User: An exposed phenylalanine sits among acidic side chains at this site on the head-to-tail adaptor from Asanoa. How does an 85-residue minibinder meet it?

The target is: MNDATGSTPMHPDQHVPPTAPADELAATAVEILAEWNAEGLRPAERRAVNAIRVRVVSATVVEASGEDDFWPSELLTTAAEQHDLPGAPWRVSKTPTVYRFDAWPVAL

The starting binder is: HEKFNEALFKAWLERILAVYPKVKKGEISEAALERFKKRVERAMREKLNLTEEQKELIEEALEALDKKKDFSEELIERMEKIINQ

A model of the two together, with the target as the first chain:
Amino acid sequence: MNDATGSTPMHPDQHVPPTAPADELAATAVEILAEWNAEGLRPAERRAVNAIRVRVVSATVVEASGEDDFWPSELLTTAAEQHDLPGAPWRVSKTPTVYRFDAWPVAL
Amino acid sequence: HEKFNEALFKAWLERILAVYPKVKKGEISEAALERFKKRVERAMREKLNLTEEQKELIEEALEALDKKKDFSEELIERMEKIINQ
């Protein structure tokens, strides 16, 4: 944790362990949805974006579902880029559309 | 490493195939399409270790989206074959 010990937590303001990667990615994805809704989307885009639901599946995996084949994957990719994460979303289901992204940390 | 790179390449092809119908139908804004194309270009440069053949396929697809707003049947079949192998 600090340099002298590997297990002792430090003062939260100075040396905070990373939040679980999925929680950080999901929070970013929600912020991106808000930004997209503010952008003056075409009607079809707005419907697709408003149908997206973001869910944390595990400590490293985020899920985005929707009615559209493209926008949930674009959301996860956009969020992942802001965190410099490698990888791409993969499809879990086509009907309904469900994508997942493994947010395994860059600092592995 | 090679398995990870191959899976990543297939995932990007799948995303290109997912955006194509929206471009064809005019259901995606130019700003959103440009963001997507820039992401593909960045992935090719920074995240994917592509062969020349793979690079040429992605470039052909991006040019088709940009200039023709449509994919030929041959191009679709090539991408689907790779995704499904």
């Amino acid at each position: 944790m600090n340099d002298a010990t590997g297990s002792t937590p430090m003062h939260p303001d100075q040396h905070v362990p990373p939040t679980a990667p999925a929680d950080e990615l999901a929070a970013t994805a929600v912020e991106i949805l808000a930004e997209w809704n503010a952008e003056g989307l075409r009607p079809a885009e707005r419907r697709a974006v408003n149908a997206i639901r973001v869910r944390v599946v595990s400590a490293t995996v985020v899920e985005a579902s929707g009615e559209d084949d493209f926008w949930p994957s674009e959301l996860l990719t956009t969020a992942a880029e802001q965190h410099d994460l490698p990888g791409a979303p993969w499809r879990v289901s086509k009907t309904p559309t469900v994508y997942r992204f493994d947010a395994w940390p860059v600092a592995l | 490493h090679e398995k990870f790179n191959e899976a990543l390449f297939k995932a990007w092809l799948e995303r290109i195939l997912a955006v194509y119908p929206k471009v064809k139908k005019g259901e995606i804004s130019e700003a959103a399409l440009e963001r997507f194309k820039k992401r593909v270009e960045r992935a090719m440069r920074e995240k994917l270790n592509l062969t020349e053949e793979q690079k040429e396929l992605i470039e052909e697809a991006l040019e088709a989206l940009d200039k023709k707003k449509d994919f030929s049947e041959e191009l679709i079949e090539r991408m689907e074959k790779i995704i499904n192998q």

Expert: All structures and binding effects here are computed, and none is measured by experiment. The binder's first two helices surround that phenylalanine, target F70, and pair basic side chains with nearby acids. Each step alters the parent, meaning the best design so far, which is replaced only by a variant predicted to bind better.

User: The first step combines E14->M and K22->E in helix 1. Binder E14 forms a salt bridge with target R91, while K22 pairs with target D68 and lies against F70 and W71. What happens?

Expert: The variant is predicted to bind far worse, and no reliable pose emerges. Both charge pairings are removed, and target D68 may repel the new glutamate, but neither substitution can be blamed alone.

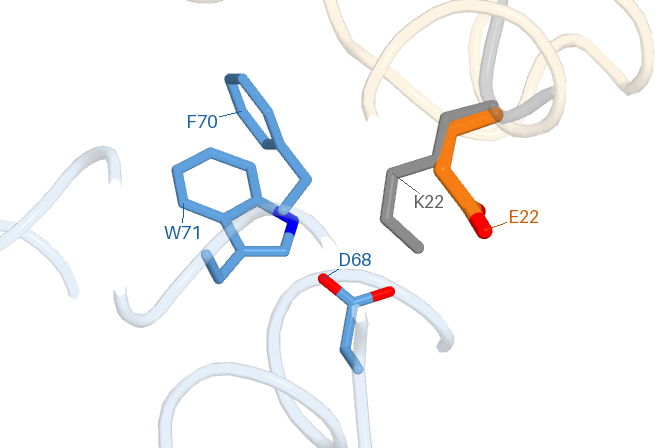
K22->E is overlaid on the parent's pose near target D68, F70 and W71, with the old side chain gray, the new orange and target residues blue. The close-ups each come from a single predicted structure, whose polar contacts are dashed; the text counts only contacts that most of the models share.

User: What about R15->A with R39->L? Both arginines pair with target E74. R15 also hydrogen-bonds to target T77, and R39 reaches target T78 and E81.

Expert: Together they are computed to be strongly unfavorable, leaving the binder's placement uncertain. The target's acidic helix probably needs positive partners, which neither replacement supplies.

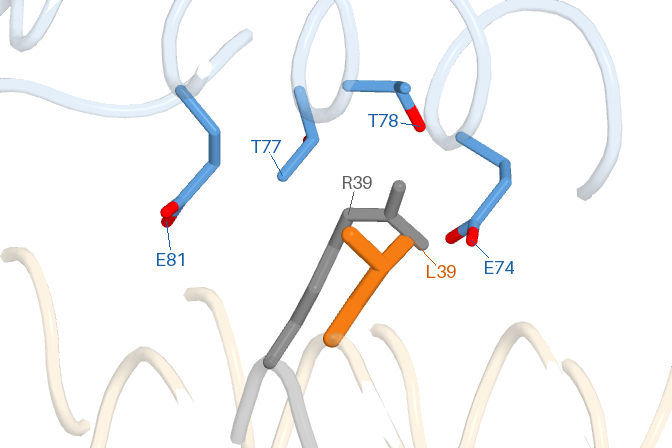
R39->L is shown with target E74, T77, T78 and E81.

User: And K47->Y in helix 2, where the lysine only grazes target E81?

Expert: That is expected to hurt. The tyrosine rests on target P86, a contact that does not explain the decline. Losing positive charge near an acidic surface may matter.

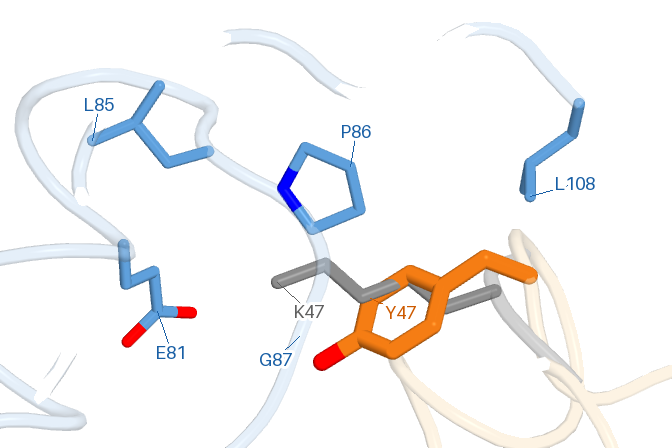
K47->Y appears near target E81, P86 and G87.

User: Binder V19, in helix 1, sits against target F70. How does V19->W fare?

Expert: It is predicted to bind worse. Tryptophan still touches F70 and hydrogen-bonds to target E74, but binder K22 and A32 lose target W71, and binder E27 loses target A44. The large ring probably pushes the neighboring surfaces apart.

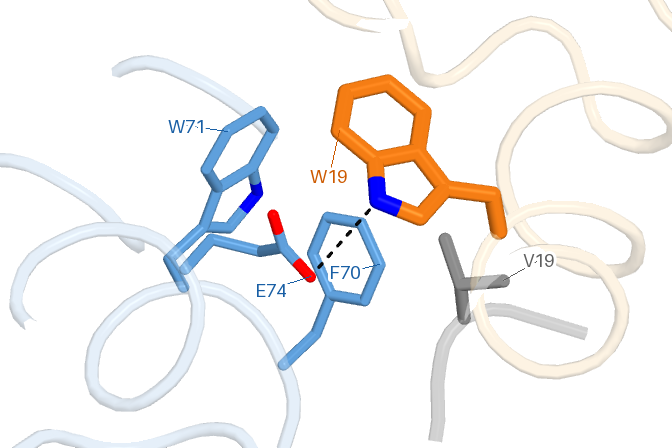
V19->W is drawn beside target F70, W71 and E74.

User: What does R39->T do alone? This helix 2 arginine forms salt bridges with target E74 and E81 and a hydrogen bond with T78.

Expert: It is predicted to be severely damaging, with no dependable bound arrangement. Threonine is neutral and presumably too short to span those glutamates.

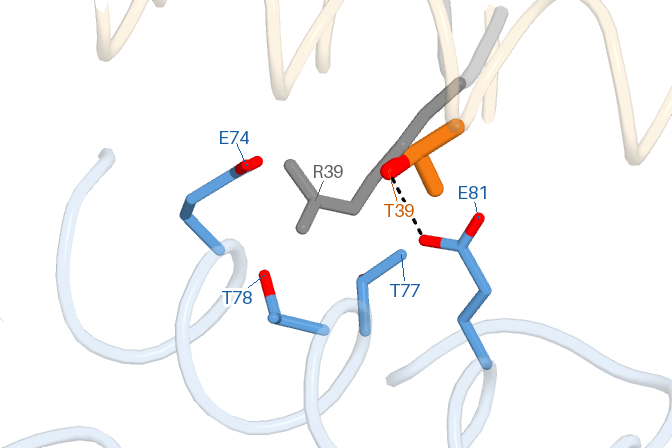
R39->T is shown with target E74, T77, T78 and E81.

User: Next is W12->Y in helix 1, where tryptophan leans on target T77.

Expert: This is predicted to bind far better, and it becomes the parent. Tyrosine trades that packing for a hydrogen bond to target E81, while binder R15 gains contact with target F70 and a hydrogen bond to S73. The hydroxyl suits a carboxylate partner, and the smaller ring may let R15 settle closer.

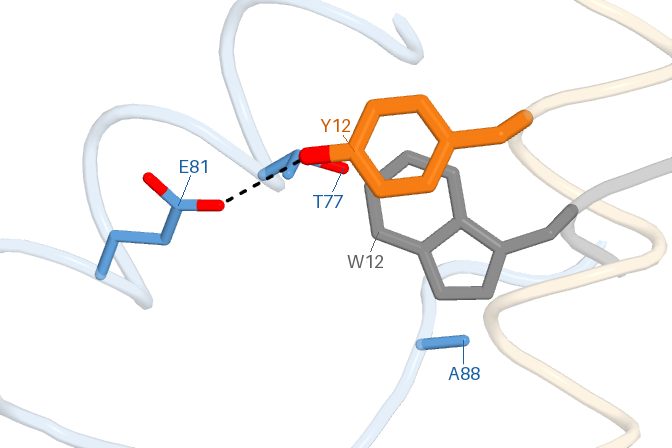
W12->Y appears with target T77, E81 and A88.

User: Binder R35, in helix 2, forms a salt bridge with target E39. What about R35->K?

Expert: It is predicted to be neutral, so the parent stays. Lysine keeps the bridge, and binder F4 picks up target P86. Either positive side chain seems adequate here.

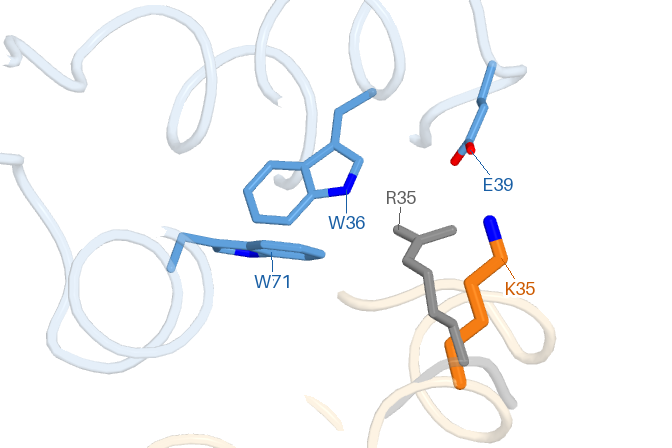
R35->K is drawn with target W36, E39 and W71.

User: And A11->V, where the helix 1 alanine just brushes target A88 and P89?

Expert: That is computed to be highly unfavorable. Valine does pack against A88, so the contacts offer little explanation. Its branched shape may fit this gap poorly, and it is less suited to a helix than alanine.

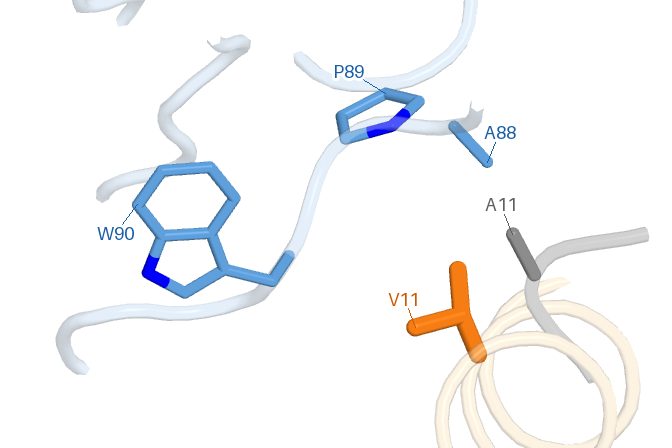
A11->V is shown beside target A88, P89 and W90.

User: How does R39->T fare with Y12 present? The arginine still engages target E74, T78 and E81.

Expert: Again it is predicted to bind far worse. Threonine scarcely reaches E81, and binder R15 loses its contacts with target F70 and S73. The tyrosine apparently cannot compensate for the arginine.

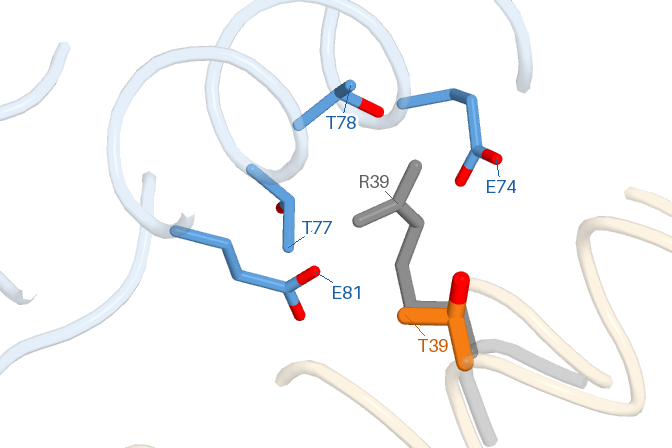
R39->T appears with target E74, T77, T78 and E81.

User: Binder F36, in helix 2, lies against target F70. What follows from F36->L?

Expert: It is predicted to be deleterious. Leucine still meets F70, but binder R42 loses its salt bridge to target E81. The aromatic ring may position this helix better.

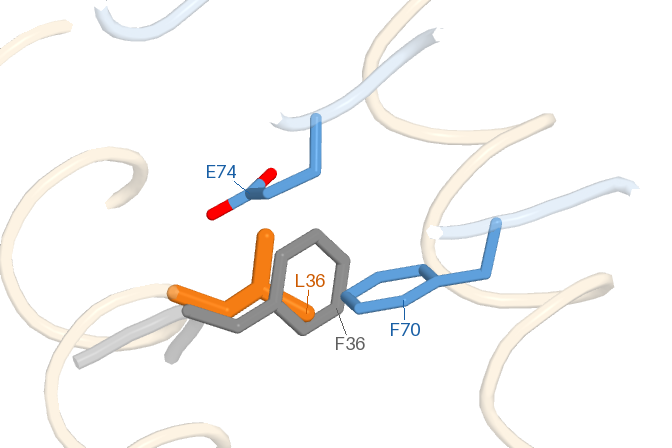
F36->L is drawn with target F70 and E74.

User: The next step pairs A11->S with V19->A. The alanine lightly touches target A88 and P89, and the valine rests on target F70.

Expert: The pair is predicted to be beneficial, and both join Y12 in the parent. Serine skims target S73, A88 and P89, the new alanine retains F70, and binder E14 gains packing against target Y99. Small side chains may let helix 1 sit more snugly, though the contributions cannot be separated.

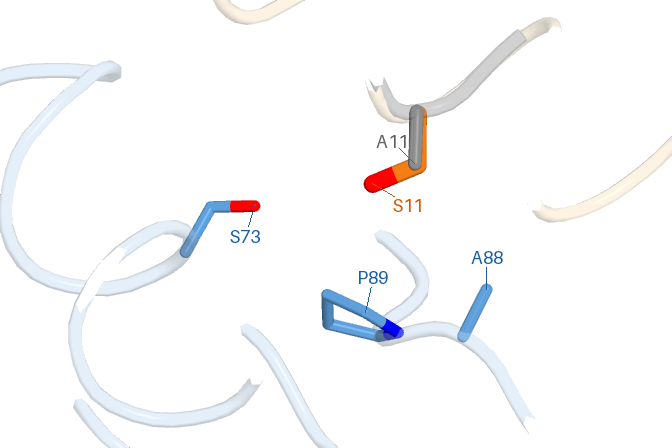
A11->S is shown with target S73, A88 and P89.

User: Binder K22 now pairs with target D68 and touches F70. What does K22->Y do?

Expert: It is expected to hurt greatly. Tyrosine contacts target D68 and W71 without a salt bridge, and binder R15 loses packing against target F70 and E74 and its bond to S73. The bulky ring may shift helix 1.

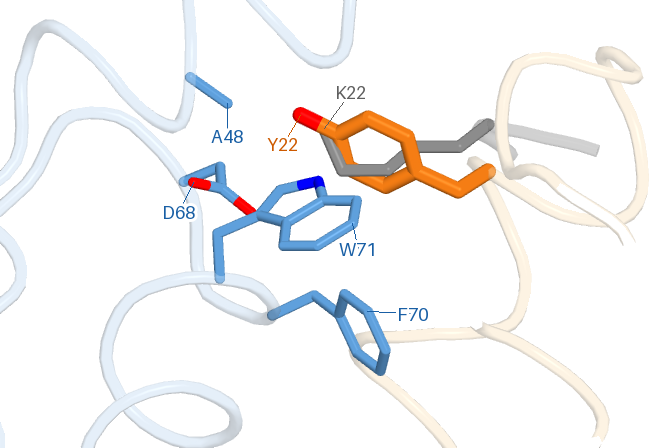
K22->Y appears beside target D68, F70 and W71.

User: And K22->L, replacing that same lysine against target D68 and F70?

Expert: It is predicted to be tolerated, with no gain to carry forward. Leucine keeps only the F70 contact. The salt bridge therefore looks dispensable, which suggests that tyrosine's problem is its shape or its departure from F70.

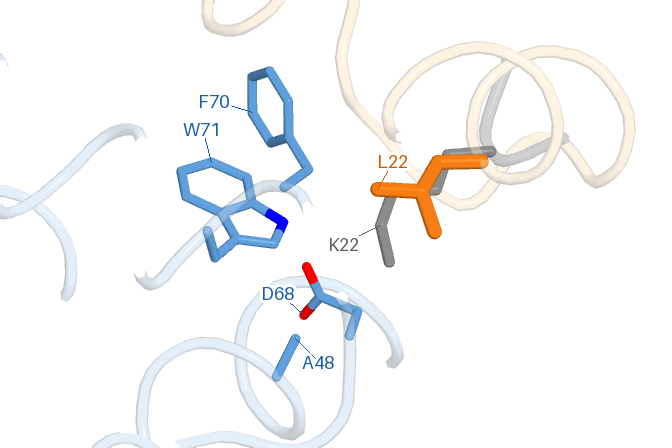
K22->L appears beside target D68, F70 and W71.

User: What about I28->V with R39->E? The loop isoleucine touches target F70 and W71, and the arginine holds target E74, T78 and E81.

Expert: The variant is predicted to bind much worse and cannot be placed reliably. Putting an acid between target glutamates probably causes repulsion, while the valine's own effect remains unknown.

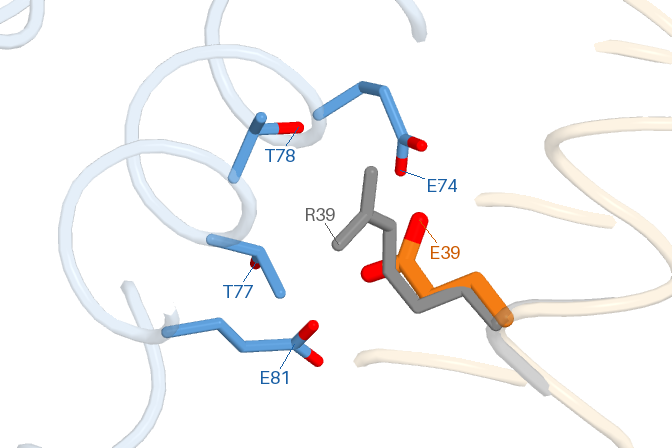
R39->E is overlaid on the parent's pose near target E74, T77, T78 and E81.

User: Binder A18, in helix 1, lies on target D69 and F70. How does A18->V turn out?

Expert: It is computed to be unfavorable. Valine keeps both neighbors, binder K22 pairs with D69, and binder N5 bonds to the backbone of target P86. However, binder E14 loses target Y99 and binder I28 loses target W71. The added bulk may tilt the binder.

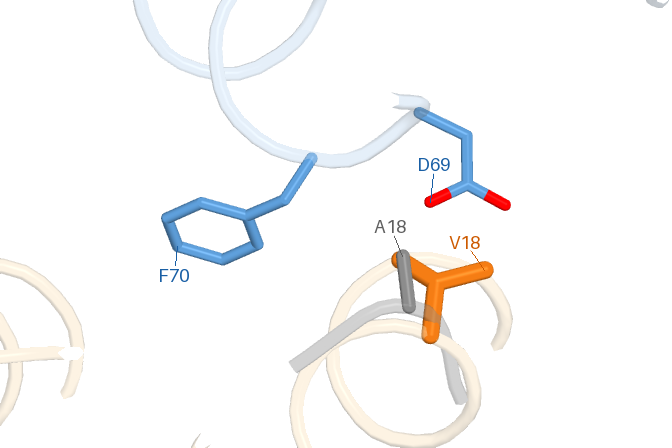
A18->V is drawn with target D69 and F70.

User: What of D70->P in a binder loop, with E73->K in helix 4? Neither original residue consistently touches the target.

Expert: The pair is predicted to be neutral and is not kept. Neither replacement makes lasting contact, which probably explains the indifference.

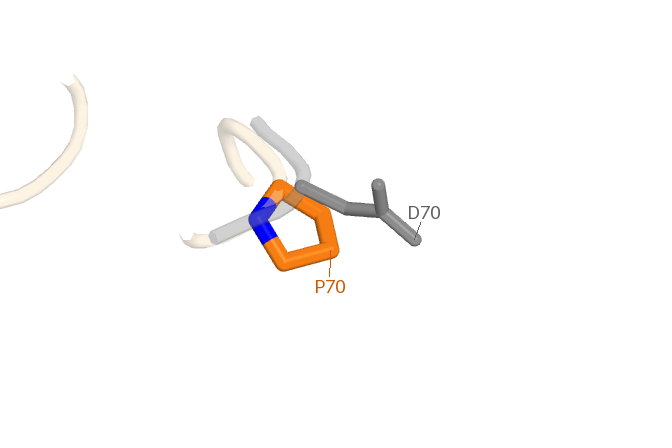
D70->P is shown with no target residue near enough to draw.

User: And L57->I in helix 3, also without a stable target contact?

Expert: It is predicted to bind about as well, leaving the parent unchanged. Isoleucine also stays off the interface and presumably fills a similar hydrophobic role.

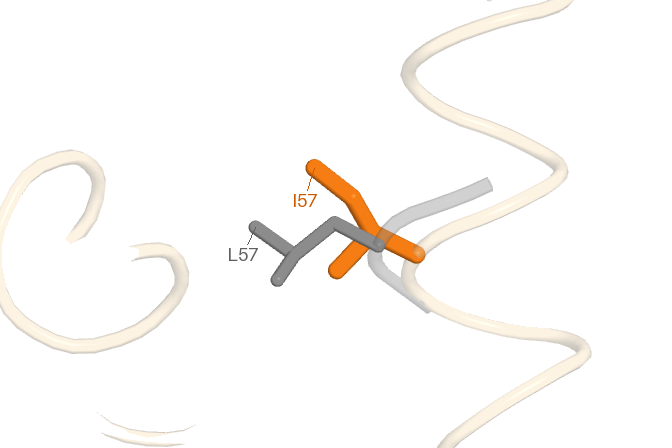
L57->I is shown with no target residue within drawing range.

User: What does R39->L do by itself, replacing the arginine's links to target E74, T78 and E81?

Expert: It is predicted to be strongly deleterious. Leucine merely rests against E81, binder Y12 loses its bond to that glutamate, and binder E14 leaves target Y99. Binder F4 and L8 gain packing on the target loop around G87, but this apparently cannot replace the charged network.

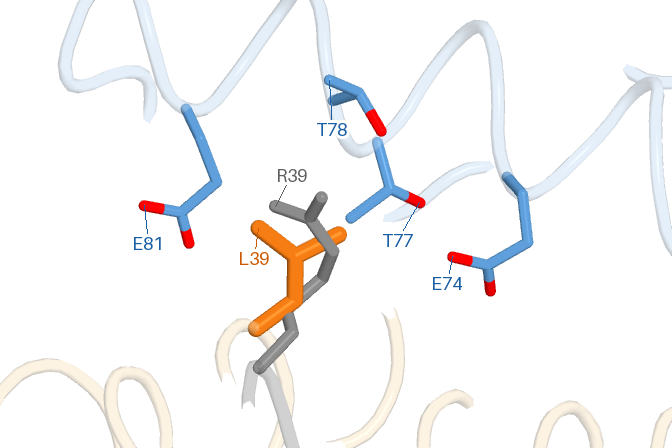
R39->L is drawn with target E74, T77, T78 and E81.

User: How about A18->G with A32->T? Binder A18 touches target D69 and F70, and A32, in helix 2, touches target W71.

Expert: Together they are predicted to be neutral, so neither is adopted. Glycine hardly reaches its neighbors, while threonine keeps W71 and hydrogen-bonds to target E45. Binder S29 gains target R42, but binder E14 loses its bond to target Y99 and binder I28 loses W71. Gains and losses may cancel.

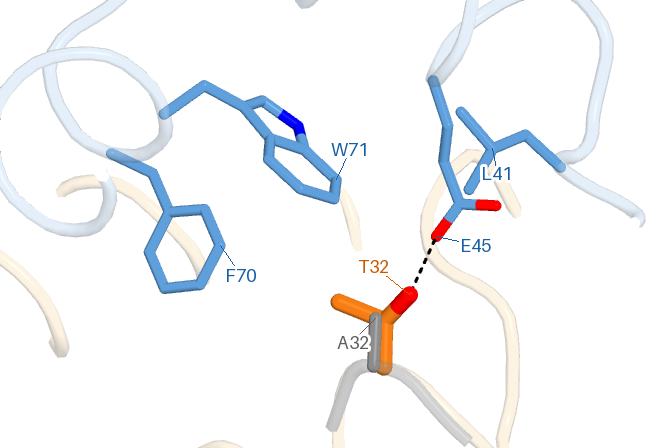
A32->T appears with target L41, E45, F70 and W71.

User: Which design is best overall?

Expert: The one carrying A11->S, W12->Y and V19->A is predicted to bind far better than the start, with a confidently modelled interface.

Its sequence is: HEKFNEALFKSYLERILAAYPKVKKGEISEAALERFKKRVERAMREKLNLTEEQKELIEEALEALDKKKDFSEELIERMEKIINQ

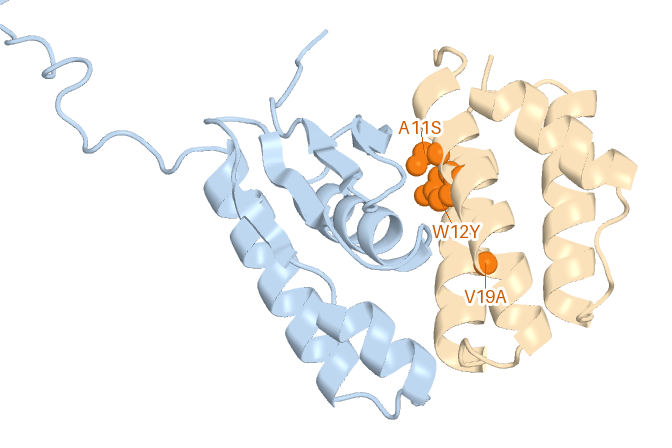
The final complex shows the target in pale blue and the binder in pale orange, with side chains changed from the start as orange spheres.

User: What does this target want from a binder?

Expert: The predictions favor positive charges and hydrogen-bond donors facing its acidic helix. The clearest cases are binder R39, spanning target E74, T78 and E81, and binder Y12, bonding to E81. Binder R15 joins that network and E14 pairs with target R91, though neither is tested alone. Arginine or lysine serves at binder position 35.

Around target F70, they favor a close fit: phenylalanine at binder position 36, small residues at 18 and 19, and lysine or leucine at 22. Position 11 also appears to suit a small side chain.

They disfavor replacing binder R39, valine at 11 or 18, and large rings at 19, 22 or 47. An added contact is not expected to help when it disturbs the surrounding interface.